# Mutating a nanobody against a Granulicella DUF1425 protein

The binder covers a patch of β-strands and loops on a DUF1425 domain-containing protein from Granulicella. This surface offers acidic side chains, exposed backbone groups and some hydrophobic residues.

Target sequence: MNRMRLLAGAGVVMVLAGVSGCRSPYVQADVKNASGATVNLVEVDYPSASFGVQSLAPGAEFHYRFKILGEGETQILWTDAAEKQHTVKGPSLHEGLQGPLMVTITGATATWETQLH

Starting nanobody: EVQLVESGGGLVQAGESLRLSCAASGSISKFHKTGWYRQPPGKQREGVAAIFGGGGEIYAESVKGRFAISKANAKNTVYLQMNSLRPEDTAVYYCKVRVGGVYYWGQGTQVTVSS

Predicted complex (target, then binder):
């Protein structure tokens, strides 16, 4: 019951807990664009794969969940409105971690926040 | 080790279509990222399209709406459907995959679009 999604576009993000007793075995990832302009070619790399989205409007969020298989670094890539590509490394992850992970694009950089266990 | 073989390039007229194929060796169960890149004459190699193992696709702005990336997992093959080709699409096209933190490139296939 952990499939509840964060609401986009409200300017305040609330995490809704499910009512079922089962925990998700996944990392619950959110990618938020707080840069003030549309970003494009958004890609998140994690140890066992990558995910991405073509574009992310200002204030928008993209929710995704994944399992960590193996270990390695994370990173986020995007192209800004001036067509400049950015890469920001995130935390190193190891197999079996689960819980929330948020990446916020803030302009020329991004901030990673995790509550993984 | 992953080997990649591109095919389907050639000489076409502007406005026509081509479909590129990238056959991967072995029965690789997961590609983390699979993409098409191109190198126009006298320019640096640039990204064209990518499909992610976790989900999602991205396209360069210059090809969005005209090109489509896809894959056939059972055939271990990635495709690039190129519609409404323009002379500016002339390039050597390469497929690239990421597996287990390692990148593999194909040899490239020439696409030439005449007016």
């Amino acid at each position: 019951m952990n499939r509840m999604r964060l609401l986009a576009g409200a300017g305040v993000v609330m995490v809704l807990a499910g009512v079922s007793g089962c925990r998700s075995p996944y990392v619950q990832a959110d990618v938020k664009n707080a840069s003030g302009a549309t970003v494009n070619l958004v890609e998140v790399d994690y140890p066992s794969a990558s995910f991405g989205v073509q574009s992310l409007a200002p204030g928008a969020e993209f929710h995704y969940r994944f399992k960590i298989l193996g270990e390695g670094e994370t990173q986020i890539l995007w192209t800004d409105a001036a067509e400049k590509q950015h890469t920001v490394k995130g935390p190193s992850l190891h197999e079996g971690l689960q819980g929330p992970l948020m990446v916020t694009i803030t302009g020329a950089t991004a901030t990673w926040e995790t509550q993984l266990h | 080790e992953v080997q990649l073989v591109e095919s389907g390039g050639g000489l076409v007229q502007a406005g026509e279509s081509l479909r590129l194929s990238c056959a991967a060796s072995g029965s690789i169960s997961k590609f983390h990222k699979t993409g098409w890149y191109r190198q126009p004459p006298g320019k640096q190699r640039e990204g064209v399209a990518a499909i992610f193992g976790g989900g999602g696709e991205i396209y360069a702005e210059s090809v969005k709406g005209r090109f489509a990336i896809s894959k056939a997992n059972a055939k271990n093959t990635v495709y690039l459907q190129m519609n409404s080709l323009r002379p500016e699409d002339t390039a050597v096209y390469y497929c690239k995959v990421r597996v287990g933190g390692v990148y593999y490139w194909g040899q490239g296939t020439q696409v030439t679009v005449s007016s």

Numbering runs sequentially along each chain and follows no antibody scheme. Every structure and every effect on binding here is a computational prediction, and none is measured. Each candidate is compared with the parent sequence, the best design so far, and all mutations are in the binder.

## H32→I, K33→V and R98→Q

Which way do H32→I, K33→V and R98→Q shift affinity?

Sharply downward, by prediction. In the parent sequence, H32 in CDR1 hydrogen-bonds to the backbone of target S48, while K33 in CDR1 and R98 in CDR3 form salt bridges with target E43 and D45. The replacements remove both positive charges, and the candidate has no reliable placement on the target. No single mutation can be blamed, and none is kept.

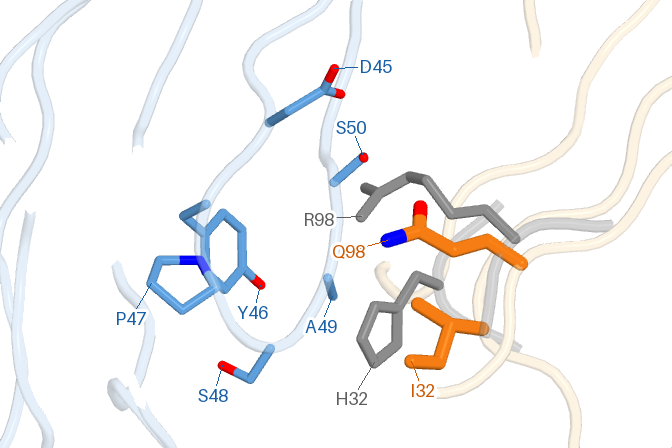
R98→Q and H32→I laid onto the parent's pose near target D45 and S48, with old side chains gray, new ones orange and target residues blue. Dashes in these pictures mark polar contacts in a single prediction; the text follows the consensus of the predictions, so the two can differ.

## H32→I, G56→Q and R98→L

What do H32→I, G56→Q and R98→L do to affinity?

They greatly lower predicted affinity and are dropped. Binder G56 in CDR2 only grazes target G52, but H32 and R98 make polar contacts that isoleucine and leucine side chains cannot reproduce. That loss may explain why no convincing complex emerges, even with K33 intact.

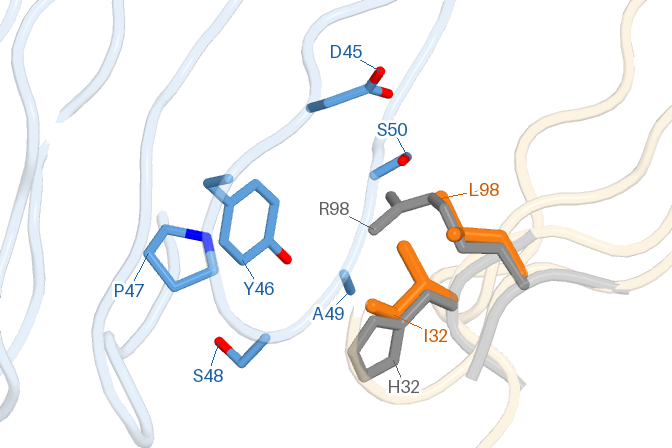
H32→I and R98→L laid onto the parent's pose beside target D45, S48 and S50.

## F52→W, G56→N and Y59→L

Were the binder to carry F52→W, G56→N and Y59→L, how would it fare?

Far worse, the prediction says, so the parent sequence stands. Binder F52 lies against target E43, S50, F51 and G52, and the backbone of binder Y59 bonds to target Q54. Tryptophan may be too large for the phenylalanine's place, but the candidate's position is too uncertain to show this.

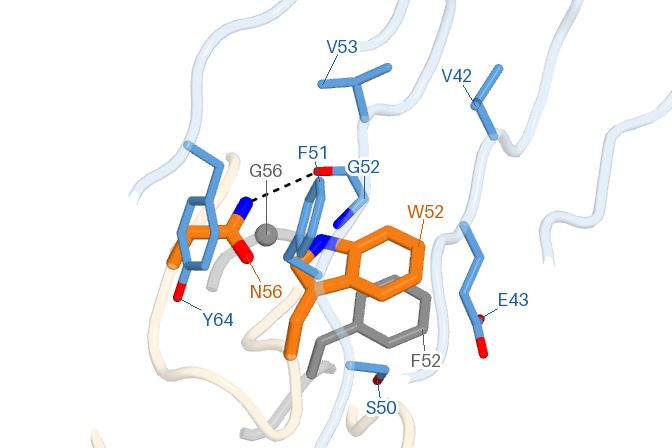
F52→W and G56→N with target E43, S50, F51 and G52.

## K33→Y, G53→K and G55→L

Is binding diminished with K33→Y, G53→K and G55→L?

Yes, predicted binding falls steeply, and all three are discarded. Tyrosine cannot replace the salt bridge to target E43. Binder G53 sits close to target A49 and S50, and binder G55 pairs backbone to backbone with target G52, so large side chains could crowd this approach. The candidate finds no dependable pose.

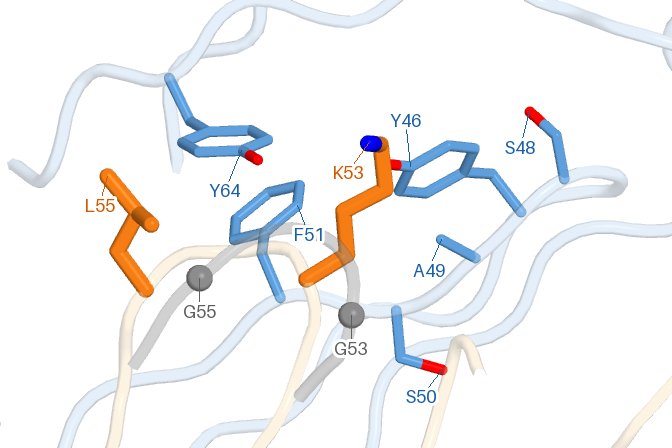
G55→L and G53→K laid onto the parent's pose near target A49, S50 and Y64.

## H32→N

Could you tell me whether H32→N is likely to hurt the interaction?

Yes, it is predicted to weaken binding, and the parent sequence stays. Asparagine preserves the hydrogen bond to the backbone of target S48 and still rests against A49, but loses the histidine's packing against S48. The smaller side chain probably covers this loop less well.

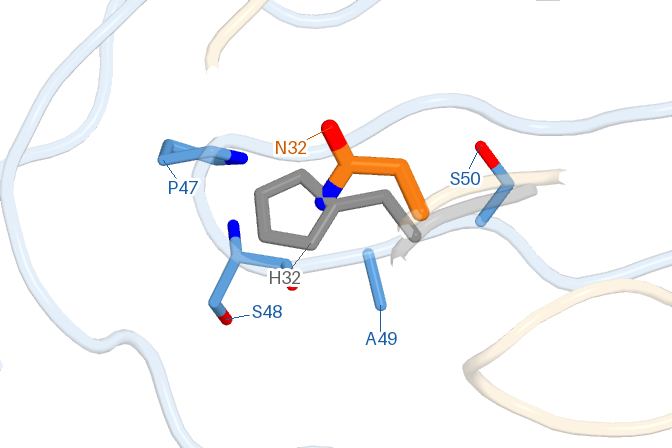
H32→N beside target P47, S48, A49 and S50.

## K33→R

In which direction does K33→R move affinity?

Predicted affinity drops a long way, so lysine stays. K33 both lies against target E43 and pairs with its charge, whereas the arginine candidate cannot be placed with confidence. Since both residues are positive, the likely difficulty is fitting arginine's longer, broader side chain.

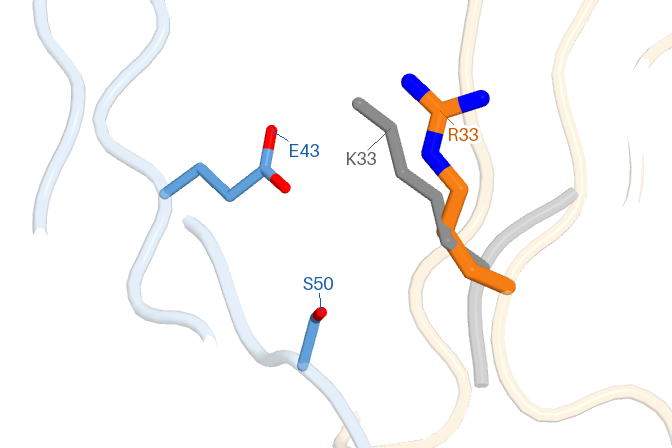
K33→R laid onto the parent's pose next to target E43 and S50.

## G54→T

What effect does G54→T have on affinity?

It lowers computed affinity severely and is not kept. The backbone of binder G54 hydrogen-bonds to the backbone of target S50 and to target Y64. With threonine, no trustworthy pose appears. Its side chain branches right next to the backbone and may distort the turn that makes these bonds.

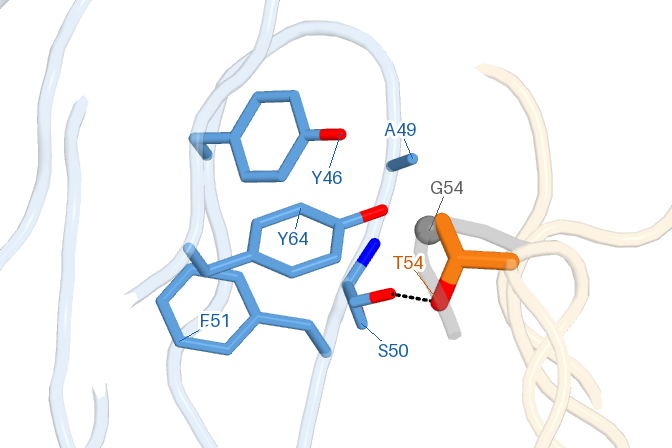
G54→T with target S50, F51 and Y64.

## H32→N, K33→S and G56→N

How would a binder carrying H32→N, K33→S and G56→N compare with the parent sequence?

It is predicted to bind better, and it becomes the parent sequence. N32 keeps the bond to target S48, S33 replaces the salt bridge with a hydrogen bond to target E43, and N56 bonds to the backbone of target G52, which glycine only brushed.

The binder also shifts. Its G54 and G55 lose their backbone bonds, its I58 gains packing against target G52 and Q54, and its framework E46 approaches the like-charged target E83. H32→N alone is unfavorable, so the gain presumably depends on one or both of its companions.

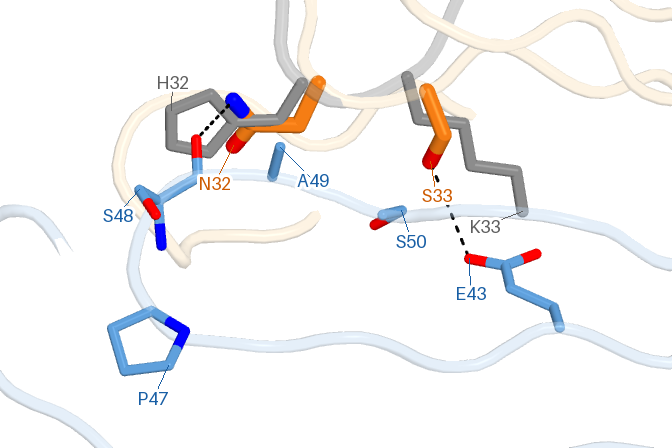
H32→N and K33→S with target E43, S48 and A49.

## N32→K, F52→Y and Y103→I

Does binding suffer with N32→K, F52→Y and Y103→I?

Yes, modelled binding is much weaker, and the mutations are dropped. Binder Y103 in CDR3 hydrogen-bonds to target D45 and Q75, which an isoleucine side chain cannot do. Lysine replaces a short amide beside target S48, and tyrosine adds a hydroxyl to the closely packed ring at 52. Without a credible pose, their effects cannot be told apart.

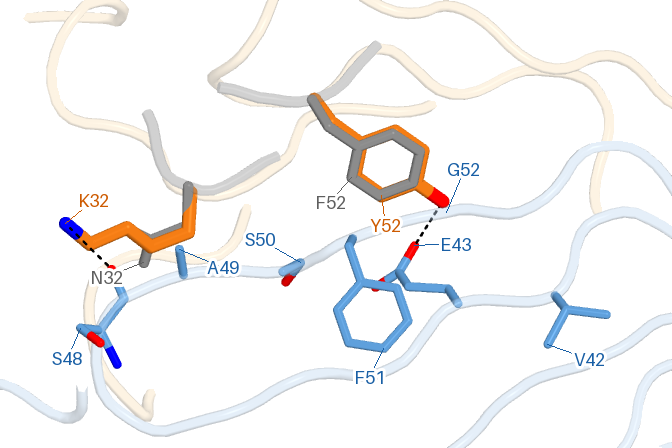
F52→Y and N32→K near target E43, S48, S50 and F51.

## N32→W, Y59→T and Y103→Q

Could you say whether N32→W, Y59→T and Y103→Q are likely to harm the interaction?

Yes, the predicted harm is large, so none is retained. W32 loses steady contact with target S48 and A49, and Q103 only skims target D45 and Q75. T59 keeps the bond to target Q54, which needs only the binder's backbone. Binder K96 gains a salt bridge with target E43, but binder S33 loses its bond there and I58 leaves target G52. The losses apparently outweigh the new charge pair.

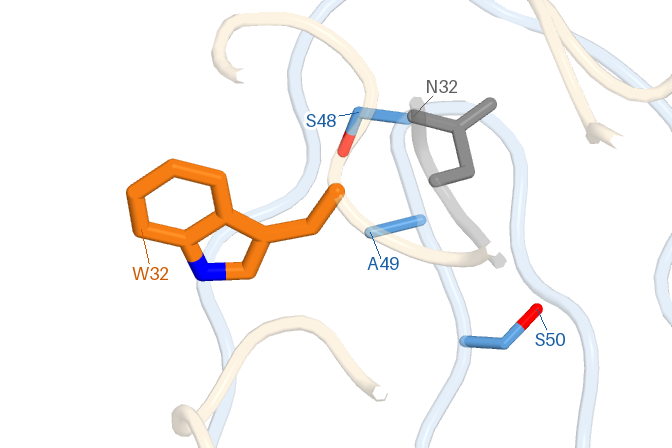
N32→W beside target S48, A49 and S50.

## I58→V

Which way does I58→V push affinity?

Far downward in the prediction, so isoleucine stays. Valine, one carbon shorter, still meets target L41, V53 and Q54 but no longer reaches G52. The pose shifts, and binder G53 gains a backbone bond with target S50. Isoleucine's reach may help seat CDR2, though the contacts hardly explain so large a drop.

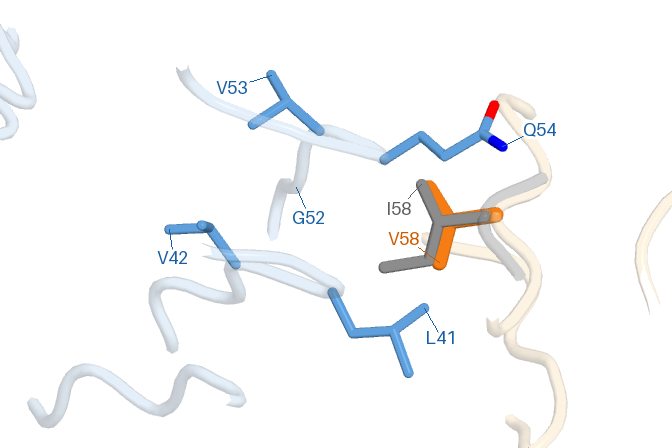
I58→V with target L41, G52, V53 and Q54.

## F52→Y, N56→Q and R98→F

What happens to affinity with F52→Y, N56→Q and R98→F?

It is expected to fall heavily, and the parent sequence is unchanged. R98 lies against target D45 and hydrogen-bonds to target S50 and the backbones of Y46 and A49. Phenylalanine cannot supply those bonds, glutamine may overshoot the bond that N56 makes to target G52, and the ring at 52 again gains a hydroxyl. These remain guesses, because the candidate's pose is unresolved.

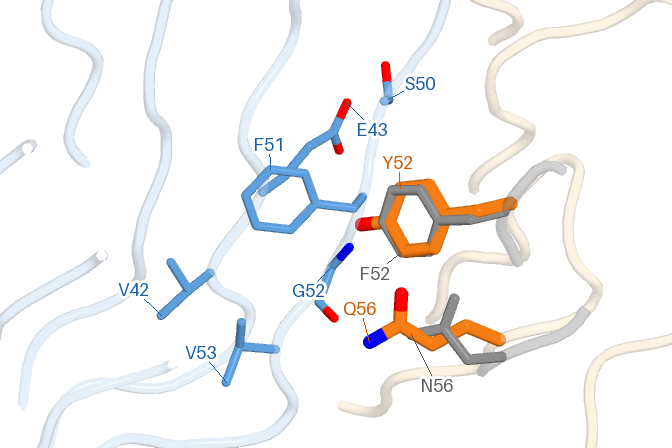
F52→Y and N56→Q laid onto the parent's pose by target E43, F51 and G52.

## R98→K

If the binder carried R98→K, how would it do against the target?

Much worse, by prediction, so arginine is kept. Lysine still bonds to the backbones of target Y46 and A49, but loses the packing against D45 and the bond to S50. This suggests that charge alone is insufficient, and that the site suits arginine's flat tip with its several hydrogen-bond donors.

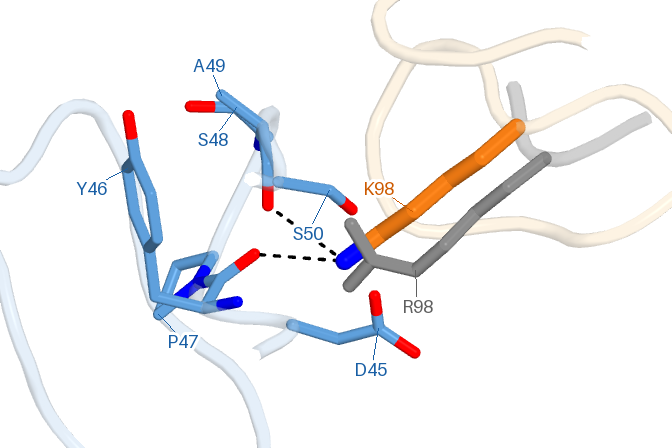
R98→K among target D45, Y46, A49 and S50.

## G54→N

Is binding diminished in the G54→N candidate?

No, predicted binding improves, and N54 joins the parent sequence. Since the binder shifted, G54 has had no steady target contact, and asparagine makes only a glancing one with target Y64. That does little to explain the gain. G54→T was tried while this backbone still bonded to the target, so either the setting or the side chain could account for the contrast.

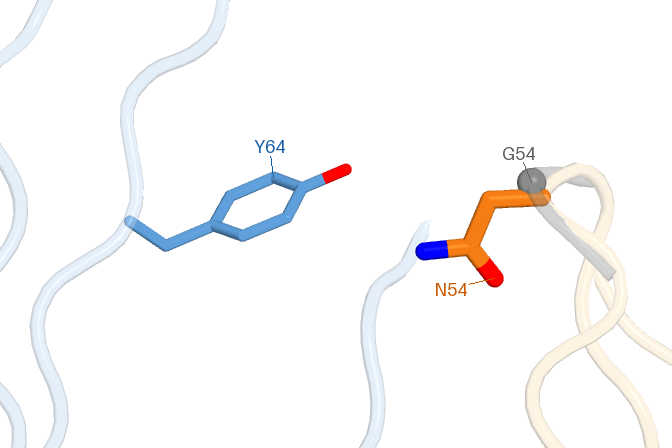
G54→N next to target Y64.

## T34→A, V99→L and Y103→D

Would you expect T34→A, V99→L and Y103→D to hurt the interaction?

No, they are predicted to help, and all three are carried forward. Binder positions 34 and 99 have no lasting target contact before or after. D103 gives up the tyrosine's bonds to target D45 and Q75 and just brushes Q75. Binder K64 stops packing against target Q54, and R98 loses its bonds to the target backbone, though it now has a salt bridge with D45. These changes, mostly losses, leave the improvement unexplained.

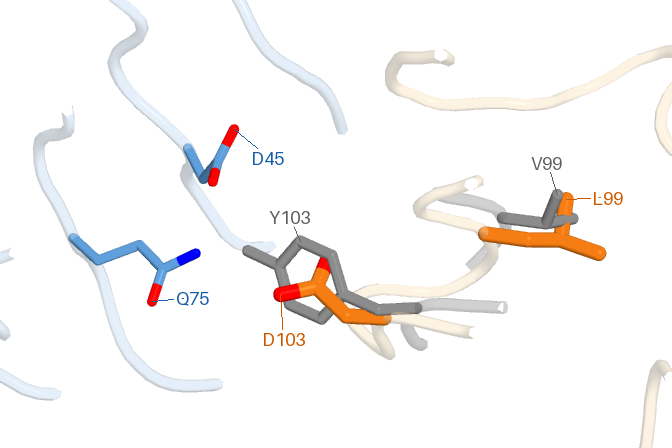
Y103→D and V99→L with target D45 and Q75.

## Y59→R, R98→Q and D103→P

In which direction do Y59→R, R98→Q and D103→P take affinity?

Steeply down, as computed, and they are discarded. Neutral glutamine cannot keep the salt bridge to target D45. Y59 bonds to target Q54 through its backbone and D103 scarcely meets target Q75, although proline could reshape CDR3. Losing R98 is a plausible cause, but no firm pose is available to support it.

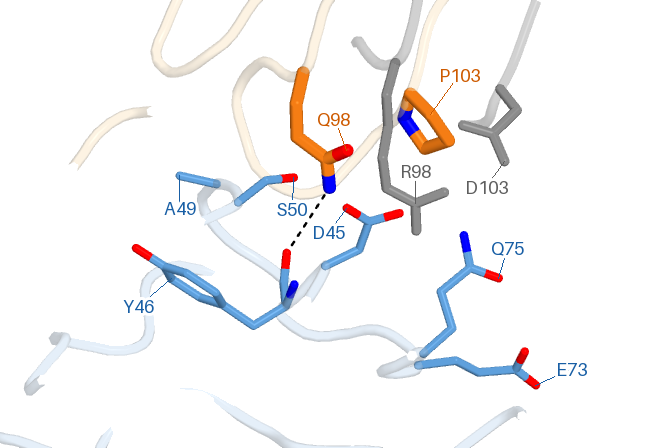
R98→Q and D103→P near target D45, S50 and Q75.

## The resulting design and what the target wants

The best design overall carries H32→N, K33→S, T34→A, G54→N, G56→N, V99→L and Y103→D, and is predicted to bind far better than the start, with a confidently modelled interface.

Final sequence: EVQLVESGGGLVQAGESLRLSCAASGSISKFNSAGWYRQPPGKQREGVAAIFGNGNEIYAESVKGRFAISKANAKNTVYLQMNSLRPEDTAVYYCKVRLGGVDYWGQGTQVTVSS

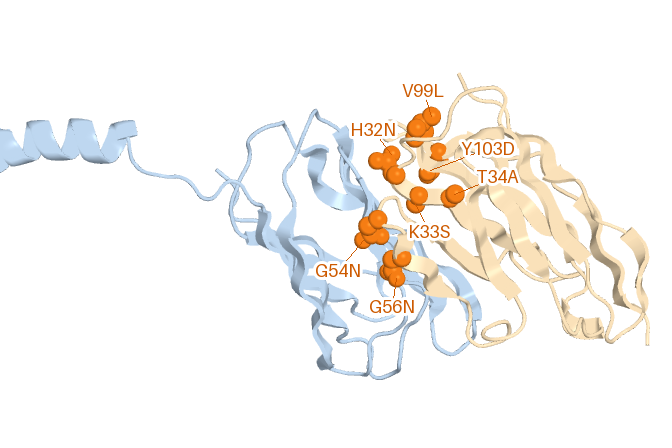
The whole final complex, with the target pale blue, the binder pale orange and side chains that differ from the start as orange spheres.

The predictions favor a hydrophobic center in CDR2, with phenylalanine at 52 against target E43 and S50 through G52, and isoleucine at 58 across target L41 and G52 through Q54. In CDR3 they favor arginine at 98 against target D45. Every candidate replacing one of these fares far worse, although F52 is never changed alone.

Around that center, they favor a set of small polar residues: N32 bonding to the backbone of target S48, S33 to target E43, and N56 to the backbone of target G52. These are supported as a group, as are A34, L99 and D103, while N54 helps as a single mutation in the shifted pose. Binder position 59 holds target Q54 through its backbone.

The predictions argue against arginine at 33, threonine at 54 in the starting pose and, less certainly, bulky replacements at 32, 53 and 55. They also warn against trusting chemical similarity: exchanging lysine and arginine at 33 or 98, or shortening isoleucine to valine at 58, costs a great deal of predicted affinity.